Client: The target is a WhiB family transcriptional regulator from an unclassified Rhodococcus.

Target sequence: MAAEWQERAKCRDQDPERWVTANLPAGRARAHAAIERCDGCPVWRDCALHVLDMDGFNGMVAAAVAFPDGHNNTDHARKSLRARLGLRPEVVSTHRSRMPECCTTCELTLVPTGTKEIPEGHARYMGKGLCMRCYNASRRRQAVA

Starting minibinder: MPERKEIYFINKKGRRFLITIEGDRFTLYEEIDGELVILQEQEFFPPLLEAFIRNMIRKIEKQ

Predicted starting complex, target first:
């Protein structure tokens, strides 16, 4: 069921390609274009909160902020959204780098997602406190249930 | 009744991917050794879902 605020969003009945960051002007004009896209949207606060709650939102304009392509490159945009909402700044990289020492389920030592070679006894972090394998296993269990 | 949509695609290095879309949820998989591994998933997309997915596919195809 779609949230009520999504039905009232300014972008709902417009060309969604206008909200793709890559389609905006380059350089300093990009920020102004992002502001214009969402100017007058009655639900920008709901949009901003929704986007901040998502993992990996990138490549689109949300709540007057242009998110660049690449999930590792959004810290500045997220800081901008929080500032618009009047929220305290996040510590840089806290959202993605809040990796626990060990996987919550299998207890293997976690390494960052981008690690190329994974040492014996370690597992690559996926999210939500889980390594990639345990994350995928958890999702399969929920789909069956 | 939301339809399940499946979009298969391959990047320049021959890596195989699948995006599934069910209602307001998408899941990005990579096929590794015959097994689908979730790389990313999100719920409650903004009204821009179609453009978001299309842009994601474009970026991955160029990798």
């Amino acid at each position: 069921m779609a949230a009520e605020w999504q039905e009232r969003a300014k972008c709902r009945d417009q060309d969604p390609e206008r909200w793709v960051t890559a389609n905006l002007p380059a350089g300093r004009a990009r920020a102004h274009a992002a502001i214009e896209r969402c100017d007058g949207c009655p639900v920008w606060r709901d949009c901003a909160l929704h986007v901040l709650d998502m993992d990996g939102f990138n490549g689109m304009v949300a709540a007057a902020v242009a998110f660049p392509d690449g999930h590792n490159n959004t810290d500045h945009a997220r800081k901008s959204l929080r500032a618009r909402l009047g929220l305290r700044p996040e510590v840089v990289s806290t959202h993605r780098s809040r990796m626990p020492e060990c996987c919550t389920t299998c207890e293997l030592t976690l390494v960052p997602t981008g690690t190329k070679e994974i040492p014996e006894g370690h597992a690559r972090y996926m999210g939500k406190g889980l390594c990639m394998r345990c994350y995928n296993a958890s999702r399969r269990r929920q789909a069956v249930a | 009744m939301p339809e399940r949509k499946e979009i298969y695609f391959i990047n320049k290095k021959g890596r195989r991917f699948l995006i599934t879309i069910e209602g307001d949820r998408f899941t990005l998989y990579e096929e590794i050794d015959g097994e689908l591994v979730i790389l990313q998933e999100q719920e409650f997309f903004p009204p821009l879902l179609e453009a978001f997915i299309r842009n994601m596919i474009r970026k991955i195809e160029k990798q």

Every structure and outcome here reflects a computed prediction of the interface rather than a laboratory measurement.

The first variant puts lysine in place of Arg54, a residue of the binder's helix that forms a salt bridge with target Glu17. Keep or toss, binding-wise?

Consultant: Either. Predicted binding is unaffected, so the starting design remains the baseline, the best design so far. Lysine makes the same salt bridge, which suggests that either positive side chain serves.

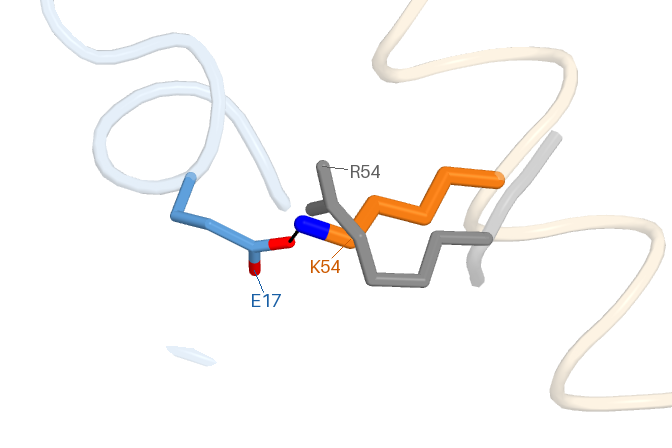
Lysine in place of binder Arg54 beside target Glu17, with the old side chain gray, the new one orange and the target blue. Only one of the repeated predictions is pictured each time, with dashes for its possible hydrogen bonds; the text follows the consensus of the predictions, so the two can differ.

Client: Leu48, in the binder's helix, rests against target Cys11, Pro16, Trp19 and Met60. Rank isoleucine in its place against the baseline: which binds more strongly?

Consultant: The variant is predicted to be stronger and becomes the baseline. Ile48 touches the same residues. Elsewhere, binder Phe44 gains contact with target Cys47 and Val51, and binder Gln42 hydrogen-bonds to the backbone of target Asn58, while binder Arg58 loses its salt bridge to target Glu17. Isoleucine branches closer to the backbone than leucine, and that shape may seat the binder better on this hydrophobic patch.

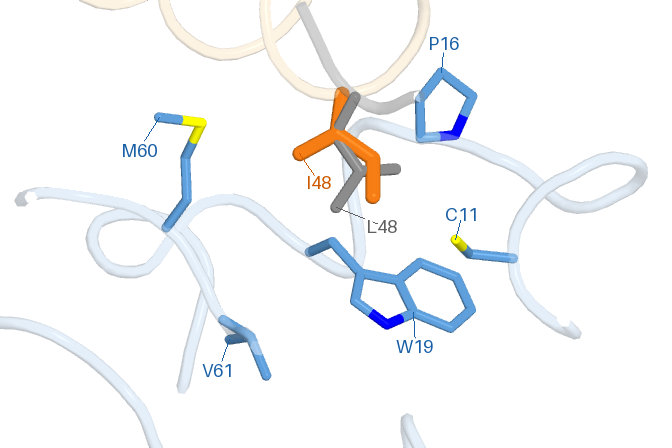
Isoleucine in place of binder Leu48, with target Cys11, Pro16, Trp19, Met60 and Val61.

Client: Phe52, a turn further along that helix, lies against target Gly59 and Met60. Is alanine in its place predicted to be an improvement?

Consultant: No, a large step backward, and Phe52 stays. The variant cannot be placed on the target with confidence, so its contacts are unknown. A methyl group probably leaves bare much of the surface that the ring covers.

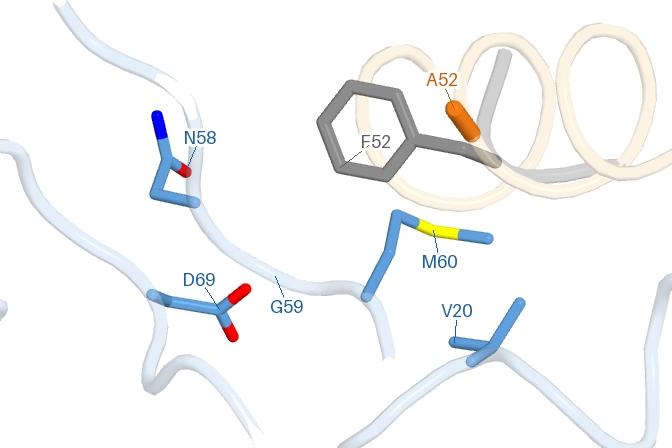
Alanine in place of binder Phe52, with target Val20, Asn58, Gly59, Met60 and Asp69.

Client: Asp24, in a binder loop, only grazes target Met1. Does asparagine in its place make a weaker binder?

Consultant: No, a stronger one by prediction, and the edit is carried forward. Asn24 settles against target Met1. An uncharged amide may be easier than a carboxylate to hold near that nonpolar side chain.

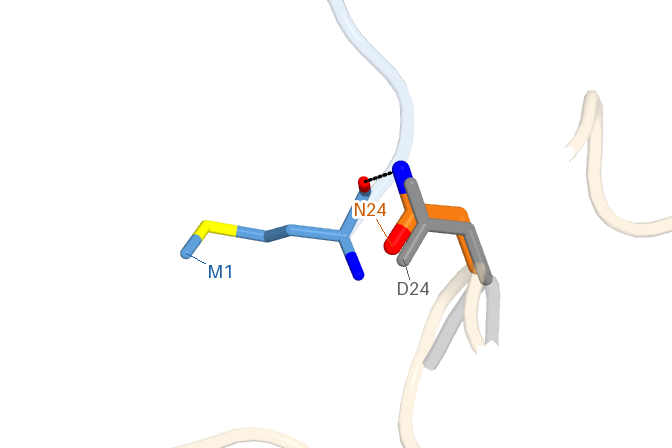
Asparagine in place of binder Asp24, with target Met1.

Client: In the binder's helix, Pro46 brushes target Ala2 and Gln6, while Glu61 has no lasting contact. True or false: arginine in place of Pro46, with lysine in place of Glu61, would favor binding.

Consultant: True, as modelled, and both join the baseline. Neither new side chain holds on to the target, though binder Asn24 gains a hydrogen bond to target Gln6. A small adjustment at the start of the helix or the added positive charge might help, but neither edit can be credited alone.

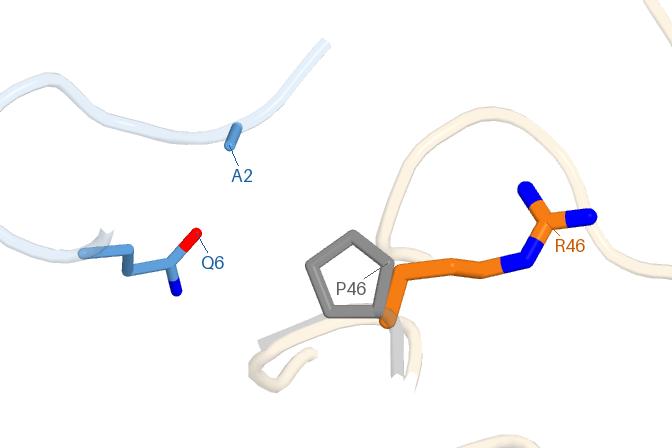
Arginine in place of binder Pro46, with target Ala2 and Gln6.

Client: Next come isoleucine in place of Tyr8 and lysine in place of Ile32, on the binder's first and third strands. Neither original residue steadily touches the target. True or false: this variant would outperform the baseline.

Consultant: False, the two are expected to tie, and the baseline stands. The new residues also make no steady contact, which probably explains the tie.

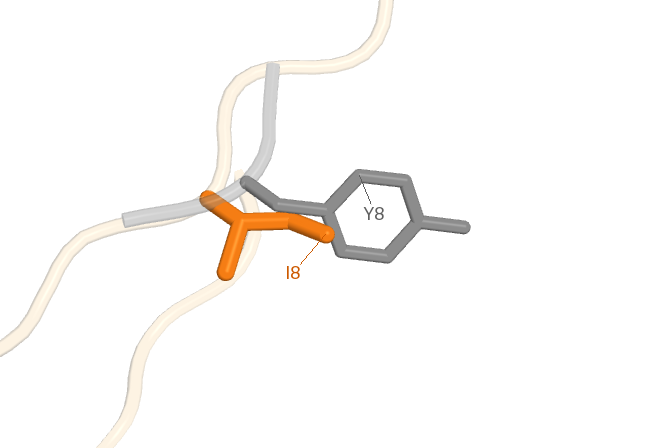
Isoleucine in place of binder Tyr8, with no target residue near enough to draw.

Client: Thr20 and Thr27, on the binder's second and third strands, also lack stable target contacts. Isoleucine in place of Thr20 and valine in place of Thr27: keep or toss?

Consultant: Keep both; predicted binding improves. Neither new residue engages the target. Binder Glu35 gains a salt bridge with target Arg133, and binder Glu41 loses a hydrogen bond to target Tyr135, a trade that does not clearly explain the gain. Isoleucine and valine both suit strands, so together they may steady the binder's sheet.

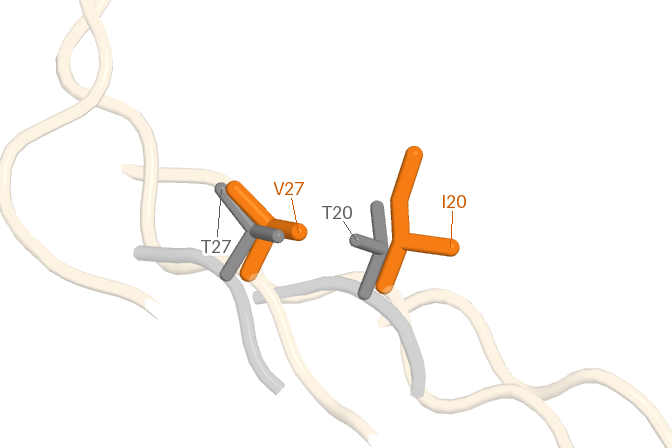
Valine in place of binder Thr27 and isoleucine in place of Thr20, with no target residue near enough to draw.

Client: Ile38, on the binder's fourth strand, touches target Asn136 and makes a backbone hydrogen bond to it. Binder Phe52 now covers target Val20, Gly59 and Met60. Rank leucine in place of Ile38, plus valine in place of Phe52, against the baseline.

Consultant: The baseline is predicted to bind far more strongly and is retained. The binder shifts: Leu38 makes a backbone-to-backbone hydrogen bond with target Ser97, and Val52 reaches only target Met60. The links to target Gln6 and Arg133 are lost, despite new packing on target His50 and Asp69. Losing the ring is a plausible cause, given the alanine variant, but leucine may contribute.

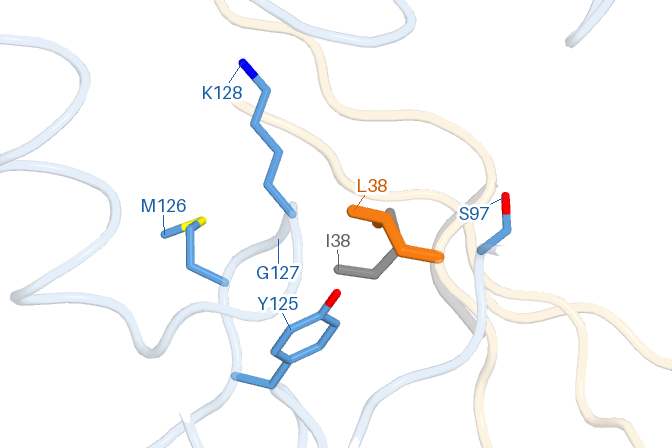
Leucine in place of binder Ile38, with the old binder overlaid on the new pose and target Ser97, Tyr125, Met126, Gly127 and Lys128.

Client: Binder Glu35, on the fourth strand, pairs with target Arg133. Is threonine in its place predicted to be an improvement?

Consultant: No, roughly equal, so Glu35 stays. Thr35 has no persistent target contact, which suggests the salt bridge adds little. That is common for charge pairs exposed to water.

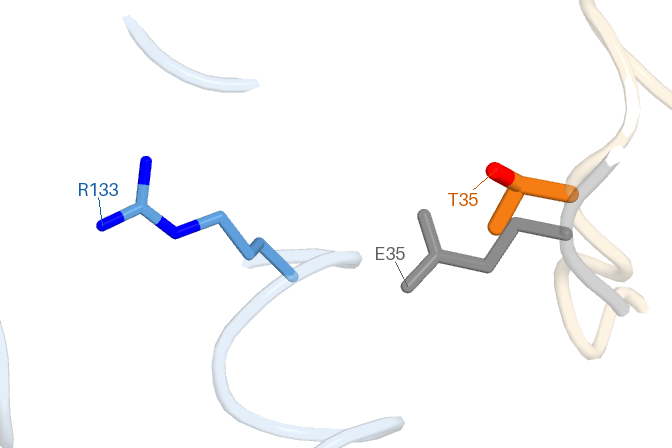
Threonine in place of binder Glu35, with target Arg133.

Client: Ala51, in the binder's helix, sits against target Pro16 and Glu17. Does lysine in its place weaken binding?

Consultant: Yes, predicted binding is much weaker, and the edit is dropped. Lys51 forms a salt bridge with target Glu17, but the binder adopts a different pose. The long side chain probably cannot fit where alanine lets the helix approach closely, and a new charge pair does not appear to compensate.

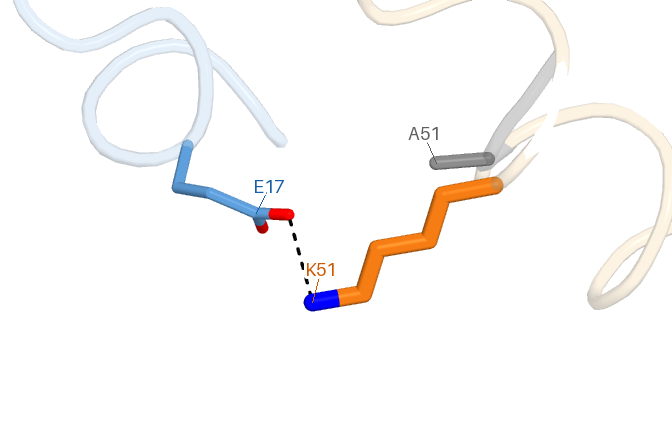
Lysine in place of binder Ala51 beside target Glu17, with the old binder overlaid on the new pose.

Client: True or false: valine in place of binder Ile38, the strand residue against target Asn136, would favor binding.

Consultant: False; computed binding is about the same, and Ile38 stays. Val38 keeps both the packing and the backbone hydrogen bond to target Asn136, and also touches target Tyr135. Valine branches like isoleucine, so it likely preserves the strand's geometry.

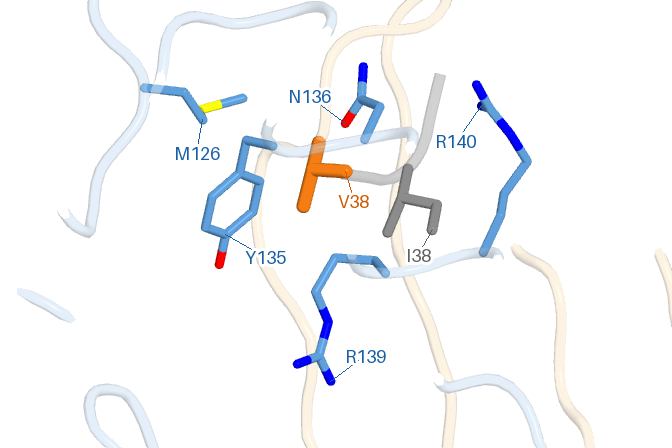
Valine in place of binder Ile38, with target Met126, Tyr135, Asn136, Arg139 and Arg140.

Client: True or false: aspartate in place of binder Glu35, the partner of target Arg133, would outperform the baseline.

Consultant: False, the prediction is a tie, and the baseline is unchanged. The shorter Asp35 loses that salt bridge and only skims target Arg140, while binder Val37 takes over from Ile38 in packing against target Asn136. As with threonine, the bridge seems dispensable.

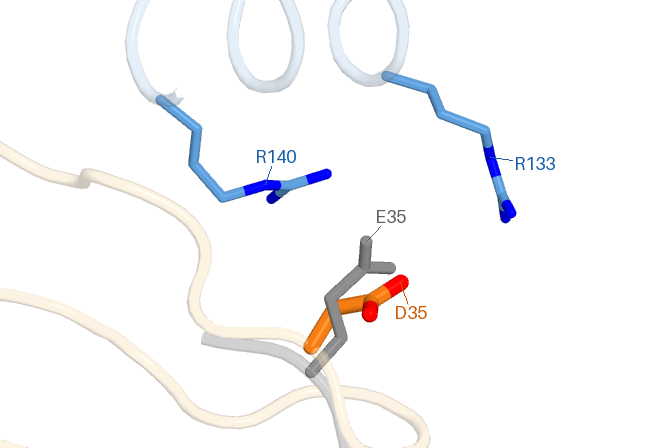
Aspartate in place of binder Glu35, with target Arg133 and Arg140.

Client: Leu49, in the binder's helix, presses on target Met60. Valine in its place: keep or toss?

Consultant: Toss; predicted binding worsens sharply. Val49 hardly reaches target Met60, although binder Phe44 gains contact with target His50 and binder Asn55 hydrogen-bonds to target Glu17. Valine is shorter and less favorable in a helix, and either property could undermine the packing here.

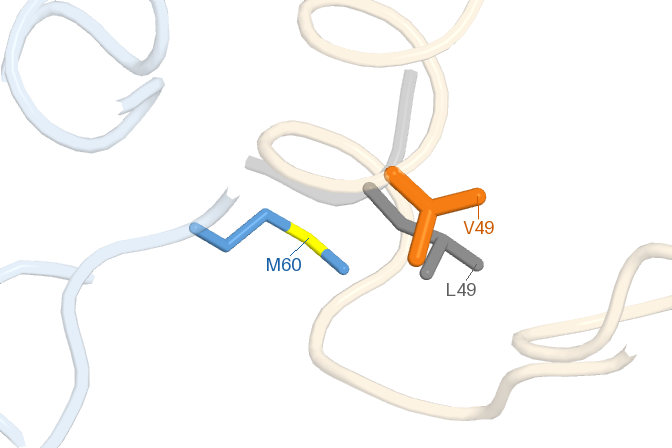
Valine in place of binder Leu49, with target Met60.

Client: Binder Ile48 meets target Cys11, Pro16, Trp19 and Met60, and binder Phe52 meets target Val20, Gly59 and Met60. Which binds more strongly, the baseline or a variant with leucine in place of Ile48 and tyrosine in place of Phe52?

Consultant: The baseline, by a wide predicted margin, so neither edit is kept. Leu48 retains the same partners, but Tyr52 lies on target Phe57 and Met60 in a shifted pose. The binder picks up contacts with target Arg124 and Met126 and loses hydrogen bonds to target Gln6 and Asn58. Tyrosine's hydroxyl may fit this nonpolar site poorly, though leucine already ranks below isoleucine at position 48, so both edits may share the cost.

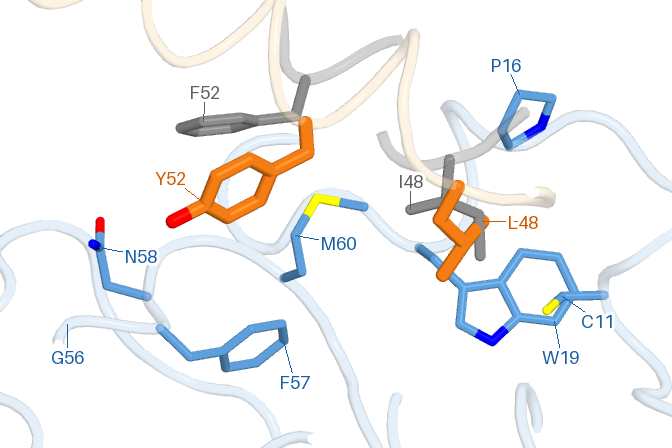
Leucine in place of binder Ile48 and tyrosine in place of Phe52, with target residues including Cys11, Pro16, Trp19, Phe57 and Met60.

Client: Binder Glu41, on the fourth strand, forms a salt bridge with target Arg139, and binder Leu49 contacts target Met60. Is serine in place of Glu41, with phenylalanine in place of Leu49, predicted to be an improvement?

Consultant: No, a major step backward, and the baseline holds. No reliable pose emerges, so contacts cannot explain the result. The bulky ring may crowd target Met60, the lost charge may matter, or both.

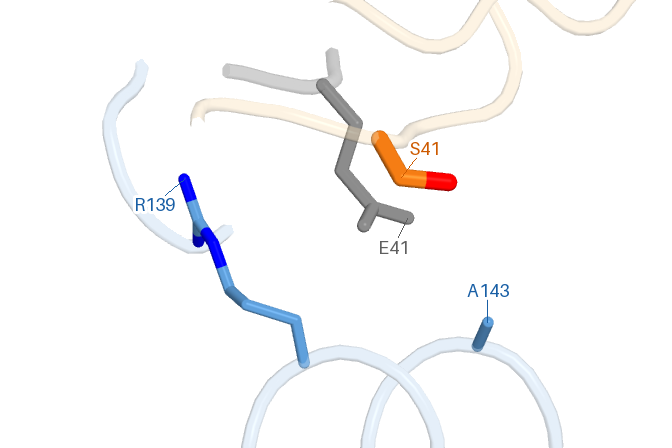
Serine in place of binder Glu41, with target Arg139 and Ala143.

Client: Now take glycine in place of binder Glu41, which pairs with target Arg139, and methionine in place of binder Ile48, on the patch around target Trp19. Do they make a weaker binder?

Consultant: Yes, far weaker as modelled, and both are discarded. Gly41 only brushes target Ala143, while Met48 keeps isoleucine's partners. The pose shifts, adding a salt bridge to target Arg124 but losing the links to target Gln6 and Arg133. Glycine may loosen the strand, and flexible methionine may seat the helix less firmly, but their effects cannot be separated.

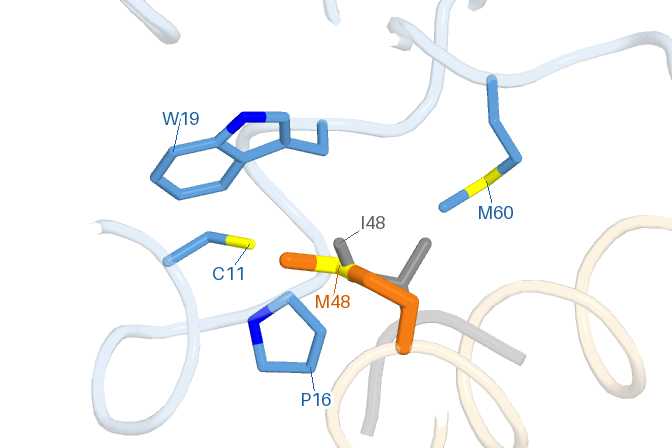
Methionine in place of binder Ile48, with target Cys11, Pro16, Trp19 and Met60.

Client: Which design comes out best overall?

Consultant: The one carrying Ile20, Asn24, Val27, Arg46, Ile48 and Lys61. It is predicted to bind far better than the start, with a confidently modelled interface.

Final sequence: MPERKEIYFINKKGRRFLIIIEGNRFVLYEEIDGELVILQEQEFFRPILEAFIRNMIRKIKKQ

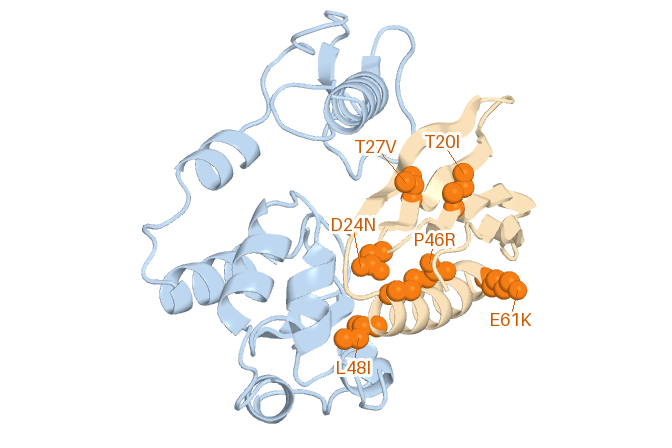
The final complex, with the target pale blue, the binder pale orange and the side chains that differ from the start as orange spheres.

Client: What does this target want from a binder?

Consultant: The predictions favor closely fitted hydrophobic side chains around target Pro16, Trp19, Val20 and Met60. On the binder's helix, that means isoleucine at 48, leucine at 49, a small alanine at 51 and phenylalanine at 52. Binder Phe44 and Phe45 extend that surface, though no edit tests them.

Around this core, the predictions favor neutral asparagine at binder position 24 and accept arginine or lysine at 54, isoleucine or valine at 38, and loss of the salt bridge at 35. Binder Glu41 is prudent to retain, although it is only ever replaced alongside a core edit. The binder pairs Ile20 with Val27 and Arg46 with Lys61 seem to help indirectly.

The predictions disfavor shrinking binder residues 49 or 52 and putting a long side chain at 51. Larger replacements at 49 and 52 also look risky, though they appear only in combined edits.